Client: A phenylalanine on a helix, flanked by an arginine and a leucine, marks the site I want to understand. The target is a predicted nucleic-acid-binding protein with a PIN domain, from Devosia, and the binder is a nanobody.

The target sequence: MLGVDTNILVRFLADDDPVQTPLAIRLVGQEANHPYYVGLVVMAETYTVLTRVKKFPADRVISALRMVLRSDVFVVEDADIVREGLEDCERLGCGLADAIIARSHVARGCRATATFDIRAQRLDAMIAVEDCL

The starting nanobody: QVQLVESGGGLVQAGGSLRLSCAASGSTSSIYSMGWYRQAPGKQRDFLAVILRFGFTEYADSVKGRFTISRDNAKNTAYLQMNSLKVEDTAVYYCAAILVGDPDNPYWGQGTQVTVSS

Consultant: That is the target's F12, numbering sequentially along each chain, with no antibody scheme. The binder's Y32, in CDR1, rests against it. In CDR2, binder L52, F54 and F56 cover a patch including target L13, A14, A64 and M67, while CDR3 lies along target P22 to V28. All structures and binding effects here are computed predictions, not laboratory measurements.

Client: How does the L99I variant fare against the starting design?

Consultant: It is predicted to fare far worse. L99, in CDR3, only grazes target I25, yet with isoleucine no reliable complex emerges. That marginal contact does not explain the loss; perhaps branching next to the backbone disturbs the loop. The start remains the running best.

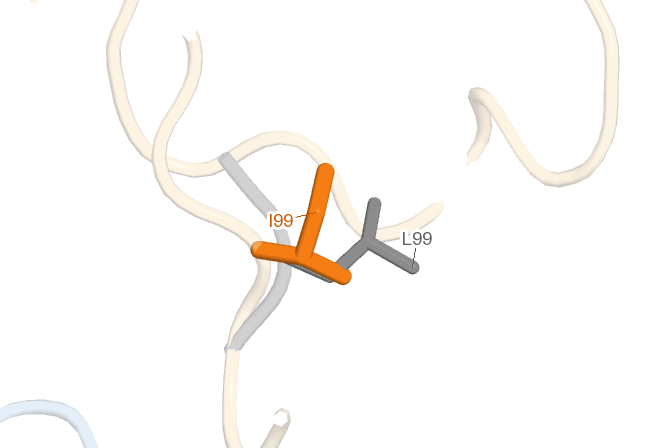
L99I, with the old side chain gray and the new one orange; target residues, blue in close-ups, are too distant to appear here. The close-ups each come from a single predicted structure, whose polar contacts are dashed; the text follows the consensus of the predictions, so the two can differ.

Client: Is V100Y beneficial, detrimental or neutral?

Consultant: Detrimental in the prediction, so it is dropped. This CDR3 valine touches target V28, whereas tyrosine reaches target F12, I25 and G29. CDR2 gains contacts, but binder G101 loses its backbone hydrogen bond with target I25, suggesting that the rigid ring displaces the loop.

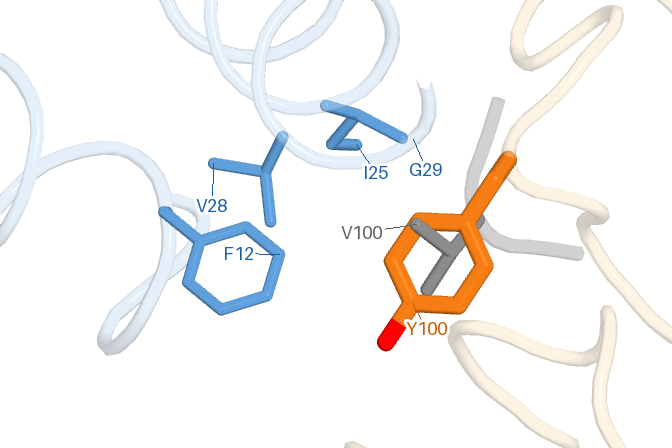
V100Y beside target F12, I25, V28 and G29.

Client: Does E58K make a better or a worse binder?

Consultant: A better one, as modelled, and it becomes the running best. E58, in CDR2, has no steady partner, while lysine forms a salt bridge with target D15 and hydrogen bonds to its backbone. Replacing a like charge with an opposite one probably drives the gain, though packing also shifts elsewhere.

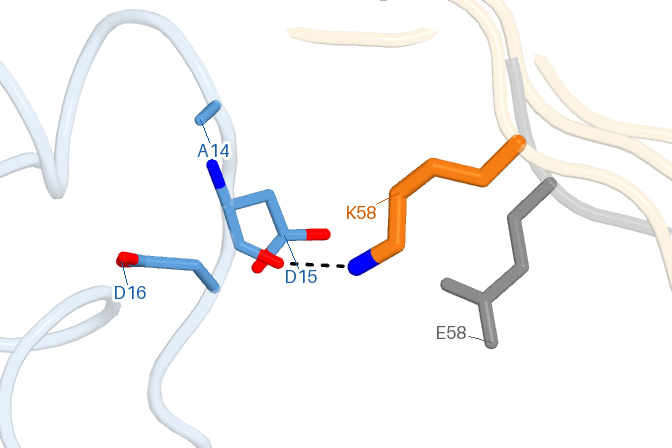
E58K beside target A14, D15 and D16.

Client: In the model, does L52M/R53F/F54L tighten or loosen the complex?

Consultant: It loosens the modelled complex greatly and is set aside. Within CDR2, M52 keeps target D15 but loses A14, F53 settles against target M67, and the smaller L54 gives up target F12, V68 and F74. Binder K58 also loses its salt bridge. No single swap can be blamed.

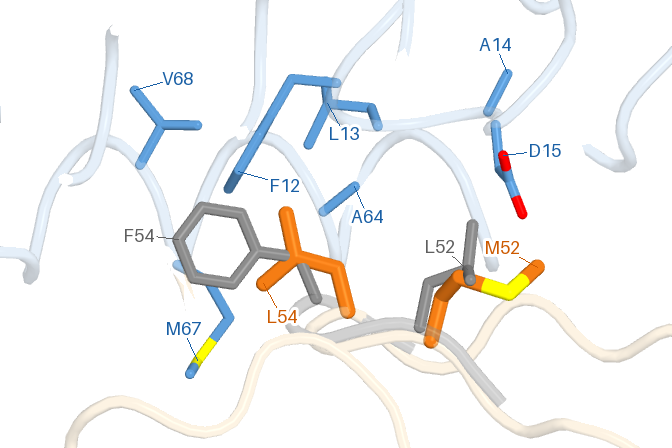
F54L and L52M with target F12, L13, A14, D15 and M67.

Client: How does L52P/K58S/G101V affect the thermodynamic favourability of binding?

Consultant: Predicted favourability falls sharply, so the running best stands. No dependable pose remains. Proline may strain CDR2 where leucine meets target A14 and D15, serine cannot form the salt bridge to target D15, and valine restricts a flexible CDR3 position. Any of these could contribute.

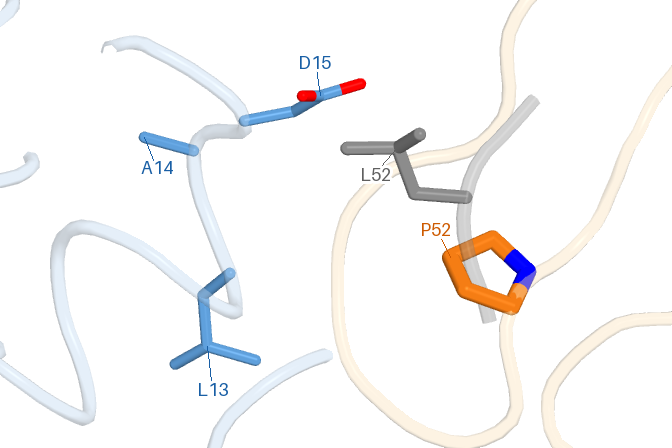
L52P beside target L13, A14 and D15.

Client: How does F54Y fare compared with the running best?

Consultant: About equally in the prediction, so phenylalanine stays. Tyrosine keeps the ring's contacts with target F12, L13, A64, M67, V68 and F74, and adds a hydrogen bond to target S71. That bond may merely repay the cost of stripping water from the hydroxyl.

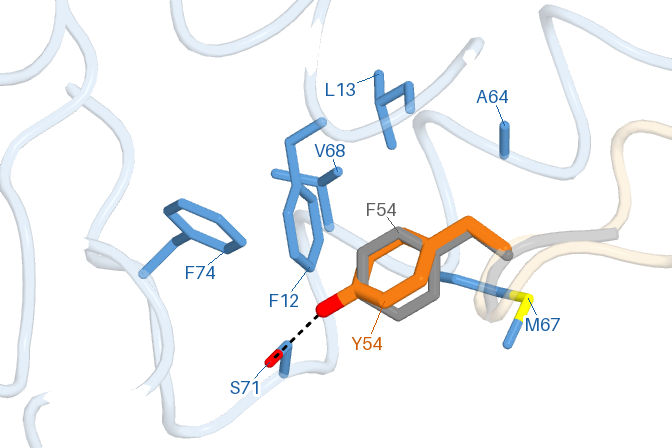
F54Y among target F12, L13, M67, S71 and F74.

Client: Which label suits V100M: beneficial, detrimental or neutral?

Consultant: Beneficial, as computed, and it joins E58K in the running best. In this background valine touches target I25 and G29; methionine keeps G29 and trades I25 for F12. Its slim, flexible chain plausibly reaches that ring without the crowding a tyrosine might cause.

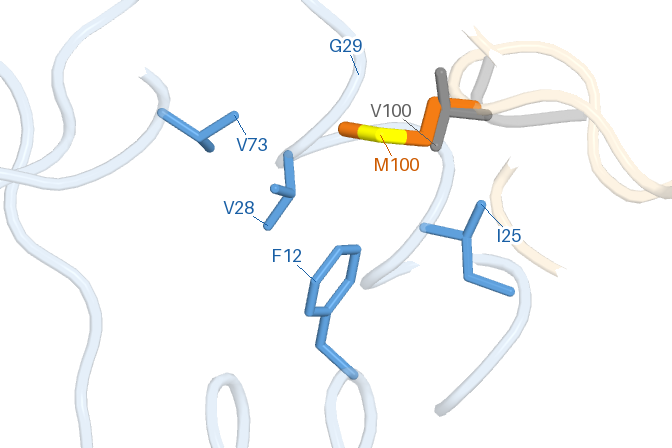
V100M with target F12, I25, V28 and G29.

Client: Would you judge F54W a better or a worse binder?

Consultant: A worse one by prediction, and it is not kept. Tryptophan retains target F12, L13 and M67 but loses A64, V68, S71 and F74. The double ring seems too large to settle into this hydrophobic patch as phenylalanine does.

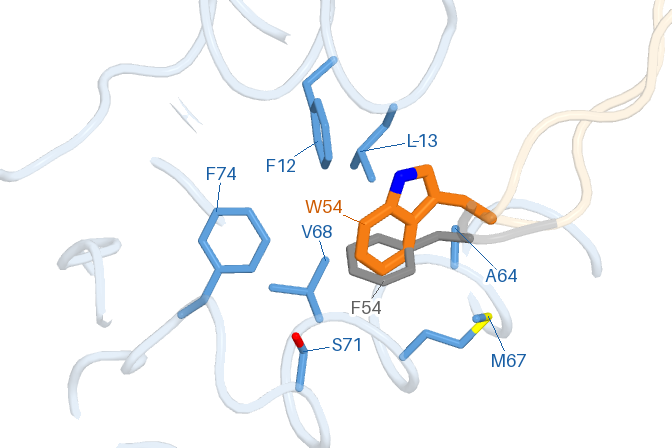
F54W among target F12, L13, M67, V68 and F74.

Client: Is the complex tighter or looser with Y32W/F56Y/M100F?

Consultant: Much looser in the model, so the variant is discarded. It has no trustworthy placement. The swaps enlarge Y32 and M100, both against target F12, and add a hydroxyl to binder F56, which nestles among target L50, F56, V61 and A64. Crowding is plausible, but the effects cannot be separated.

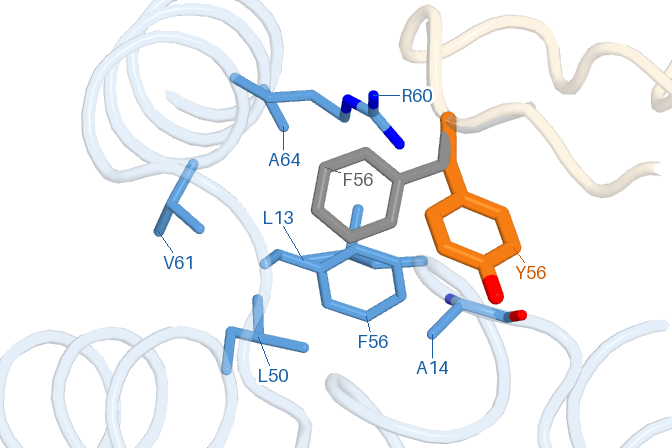
F56Y laid onto the earlier design's pose, with target L50, F56, R60, V61 and A64.

Client: What happens to the favourability of binding with Y32E?

Consultant: It is predicted to drop steeply, so tyrosine stays. Y32 hydrogen bonds to the backbone of target F12 and lies against F12 and I25; with glutamate, the model finds no convincing arrangement. A carboxylate offers neither the ring surface nor the hydrogen bond donor, which probably explains the loss.

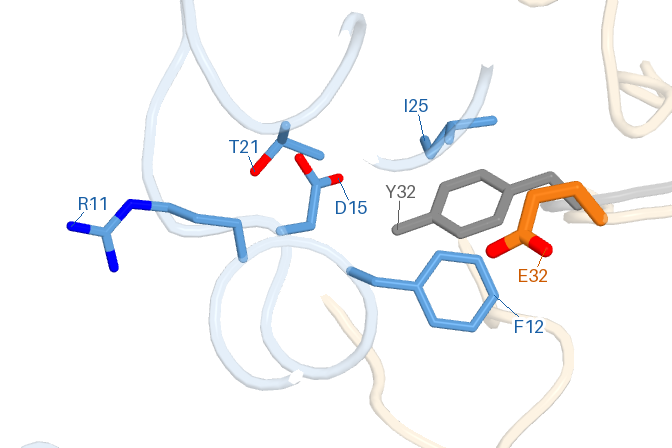
Y32E with target R11, F12, D15, T21 and I25.

Client: How does T57N compare with the running best?

Consultant: They are predicted to be about level, and threonine is retained. Either side chain at this CDR2 position only brushes target R60, so there seems little to gain or lose. Neighbouring binder F56 exchanges target A14 for L13.

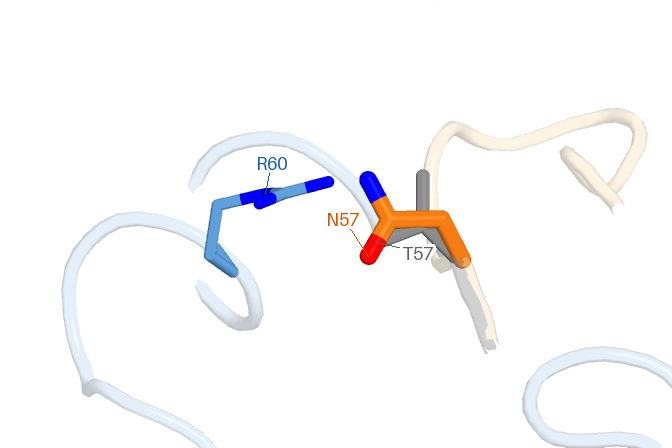
T57N near target R60.

Client: Would you call G101Y beneficial, detrimental or neutral?

Consultant: Neutral in the model, and not adopted. Glycine's backbone hydrogen bond with target I25 disappears, and tyrosine finds no lasting partner. Binder M100 now touches I25, and binder K58 bonds to the backbone of target A14, which may compensate.

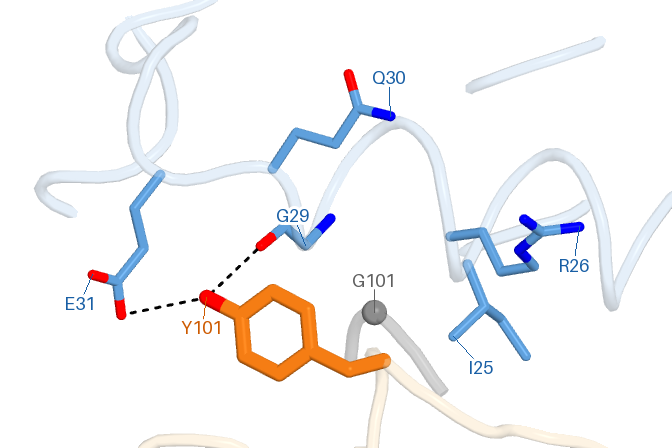
G101Y near target I25, R26, G29 and E31.

Client: Does G101N turn this into a better or a worse binder?

Consultant: Neither; predicted binding stays comparable, and glycine remains. A backbone hydrogen bond to target R26 replaces the one to I25, while binder M100 again picks up target I25. This part of CDR3 appears able to rearrange at little cost.

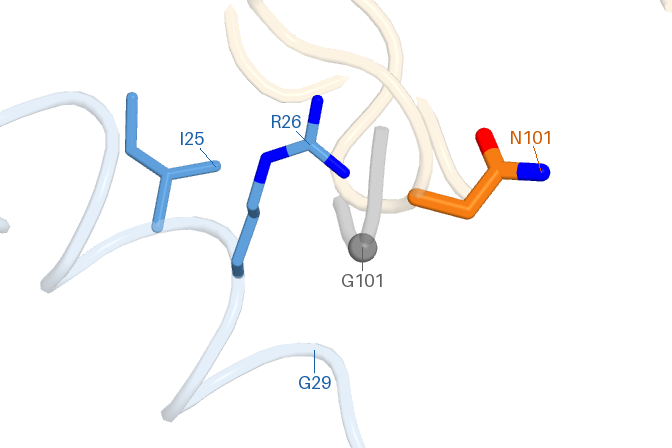
G101N near target I25, R26 and G29.

Client: Does R53L/F54I/G101D tighten or loosen the modelled complex?

Consultant: It loosens it severely in the prediction and goes no further. L53 loses arginine's contact with target F12, and I54 reaches only target L13, A64 and M67. D101 forfeits the backbone bond with target I25, and binder K58 loses its salt bridge. Removing the ring at 54 is again a suspect, though never isolated.

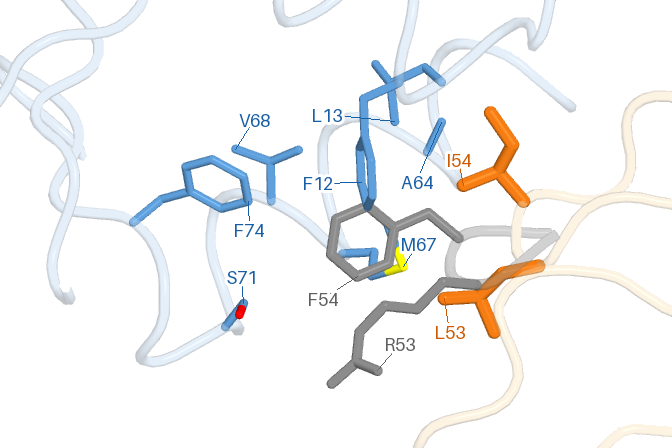
F54I and R53L with target F12, L13, A64 and M67.

Client: How is the favourability of binding affected by L52N/F54Y/D102N?

Consultant: Computed favourability goes up, and all three swaps enter the running best. Where leucine leans on target A14 and D15, N52 hydrogen bonds to the backbone of target L13. Y54 covers target F12, L13, A64 and M67, a smaller footprint than before, and position 102 in CDR3 has no steady contact either way. Since F54Y alone is neutral in an earlier background, the new hydrogen bond is an attractive explanation, but an unproven one.

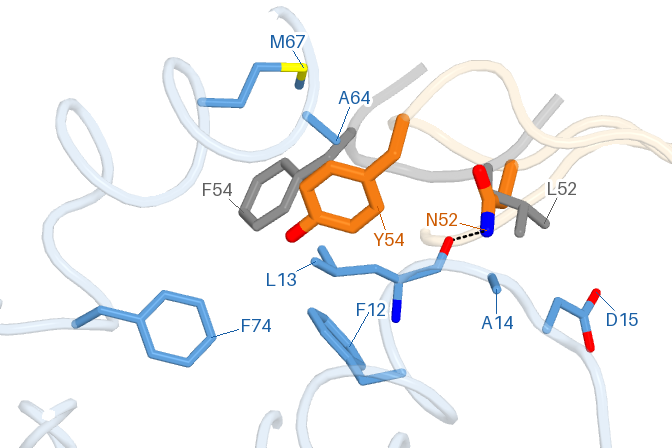
F54Y and L52N with target F12, L13, A14, D15 and M67.

Client: How does G101R fare against that running best?

Consultant: It is expected to bind worse and is left out. Arginine gains a salt bridge with target E31 and loses the backbone bond with target I25. Tyrosine and asparagine lose that bond without penalty in the previous background, so the contacts alone do not explain this result.

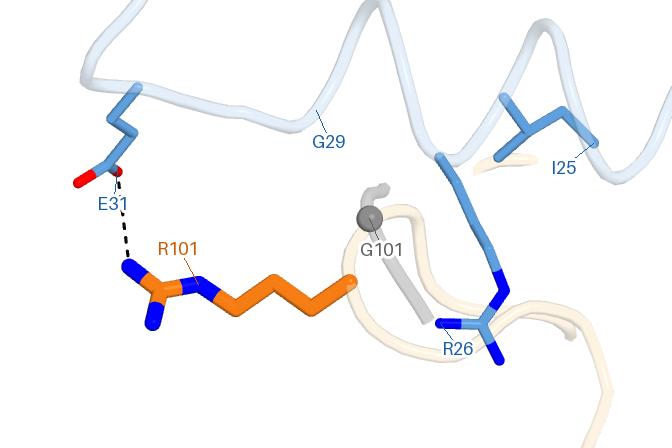
G101R with target I25, R26, G29 and E31.

Client: Choose a label for N52A/Y54F/G101N: beneficial, detrimental or neutral.

Consultant: Strongly detrimental, as predicted, so nothing carries forward. A52 cannot make the side-chain hydrogen bond to target L13, although F54 still sits against target F12, L13 and M67. N101 loses the bond with target I25, and binder G55 loses its backbone bond to target R60. The exchanges at 54 and 101 are each neutral in earlier backgrounds, which points indirectly to N52A.

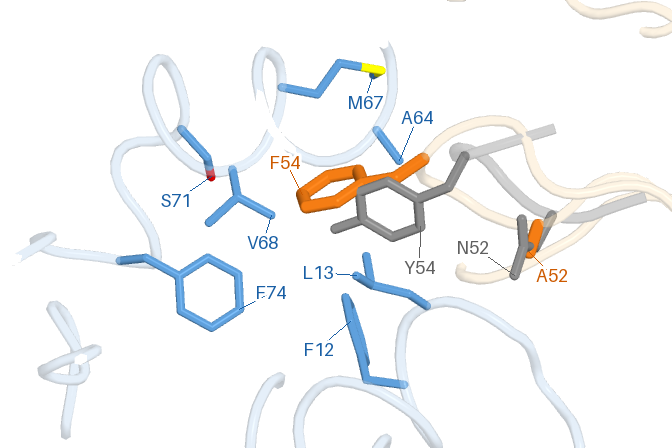
Y54F and N52A with target F12, L13, M67, V68 and F74.

Client: Is the binder better or worse with Y32A/P103D/D104E?

Consultant: Far worse in the prediction, and the running best holds. No credible complex forms. Alanine removes the ring beside target F12, aspartate replaces a CDR3 proline resting on target P22, I25 and R26, and glutamate lengthens the side chain paired with target R26. Their separate costs are unknown.

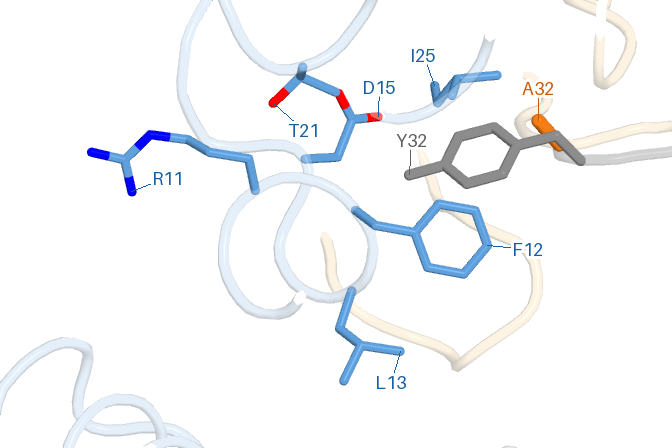
Y32A with target F12, L13, D15 and I25.

Client: Which design comes out best overall?

Consultant: The one carrying L52N/F54Y/E58K/V100M/D102N. It is predicted to bind far better than the start, with a confidently modelled interface.

Its sequence: QVQLVESGGGLVQAGGSLRLSCAASGSTSSIYSMGWYRQAPGKQRDFLAVINRYGFTKYADSVKGRFTISRDNAKNTAYLQMNSLKVEDTAVYYCAAILMGNPDNPYWGQGTQVTVSS

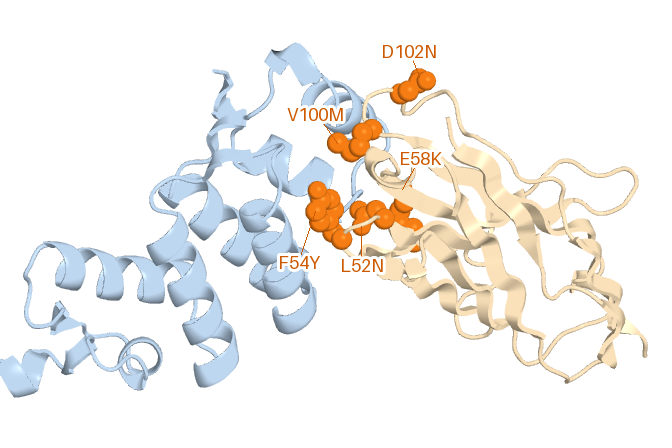
The whole final complex, with the target pale blue, the binder pale orange and side chains that differ from the start as orange spheres.

Client: What does this target want from a binder?

Consultant: The predictions favour surrounding target F12 with tyrosine at binder position 32, a single aromatic ring at 54 and flexible methionine at 100. Binder F56 extends that hydrophobic surface toward target F56 and A64. Around it, they favour lysine at 58 for target D15 and, less certainly, asparagine at 52 for the backbone of target L13. Binder P103 and D104 supply packing and a salt bridge at target R26, though neither is varied alone.

Binder position 57 tolerates asparagine, and 101 accepts tyrosine or asparagine without predicted gain over glycine. The predictions argue against glutamate at 32, tryptophan at 54, isoleucine at 99, tyrosine at 100 and arginine at 101. Aliphatic replacements for the ring at 54 also look risky, although that evidence comes only from combined swaps.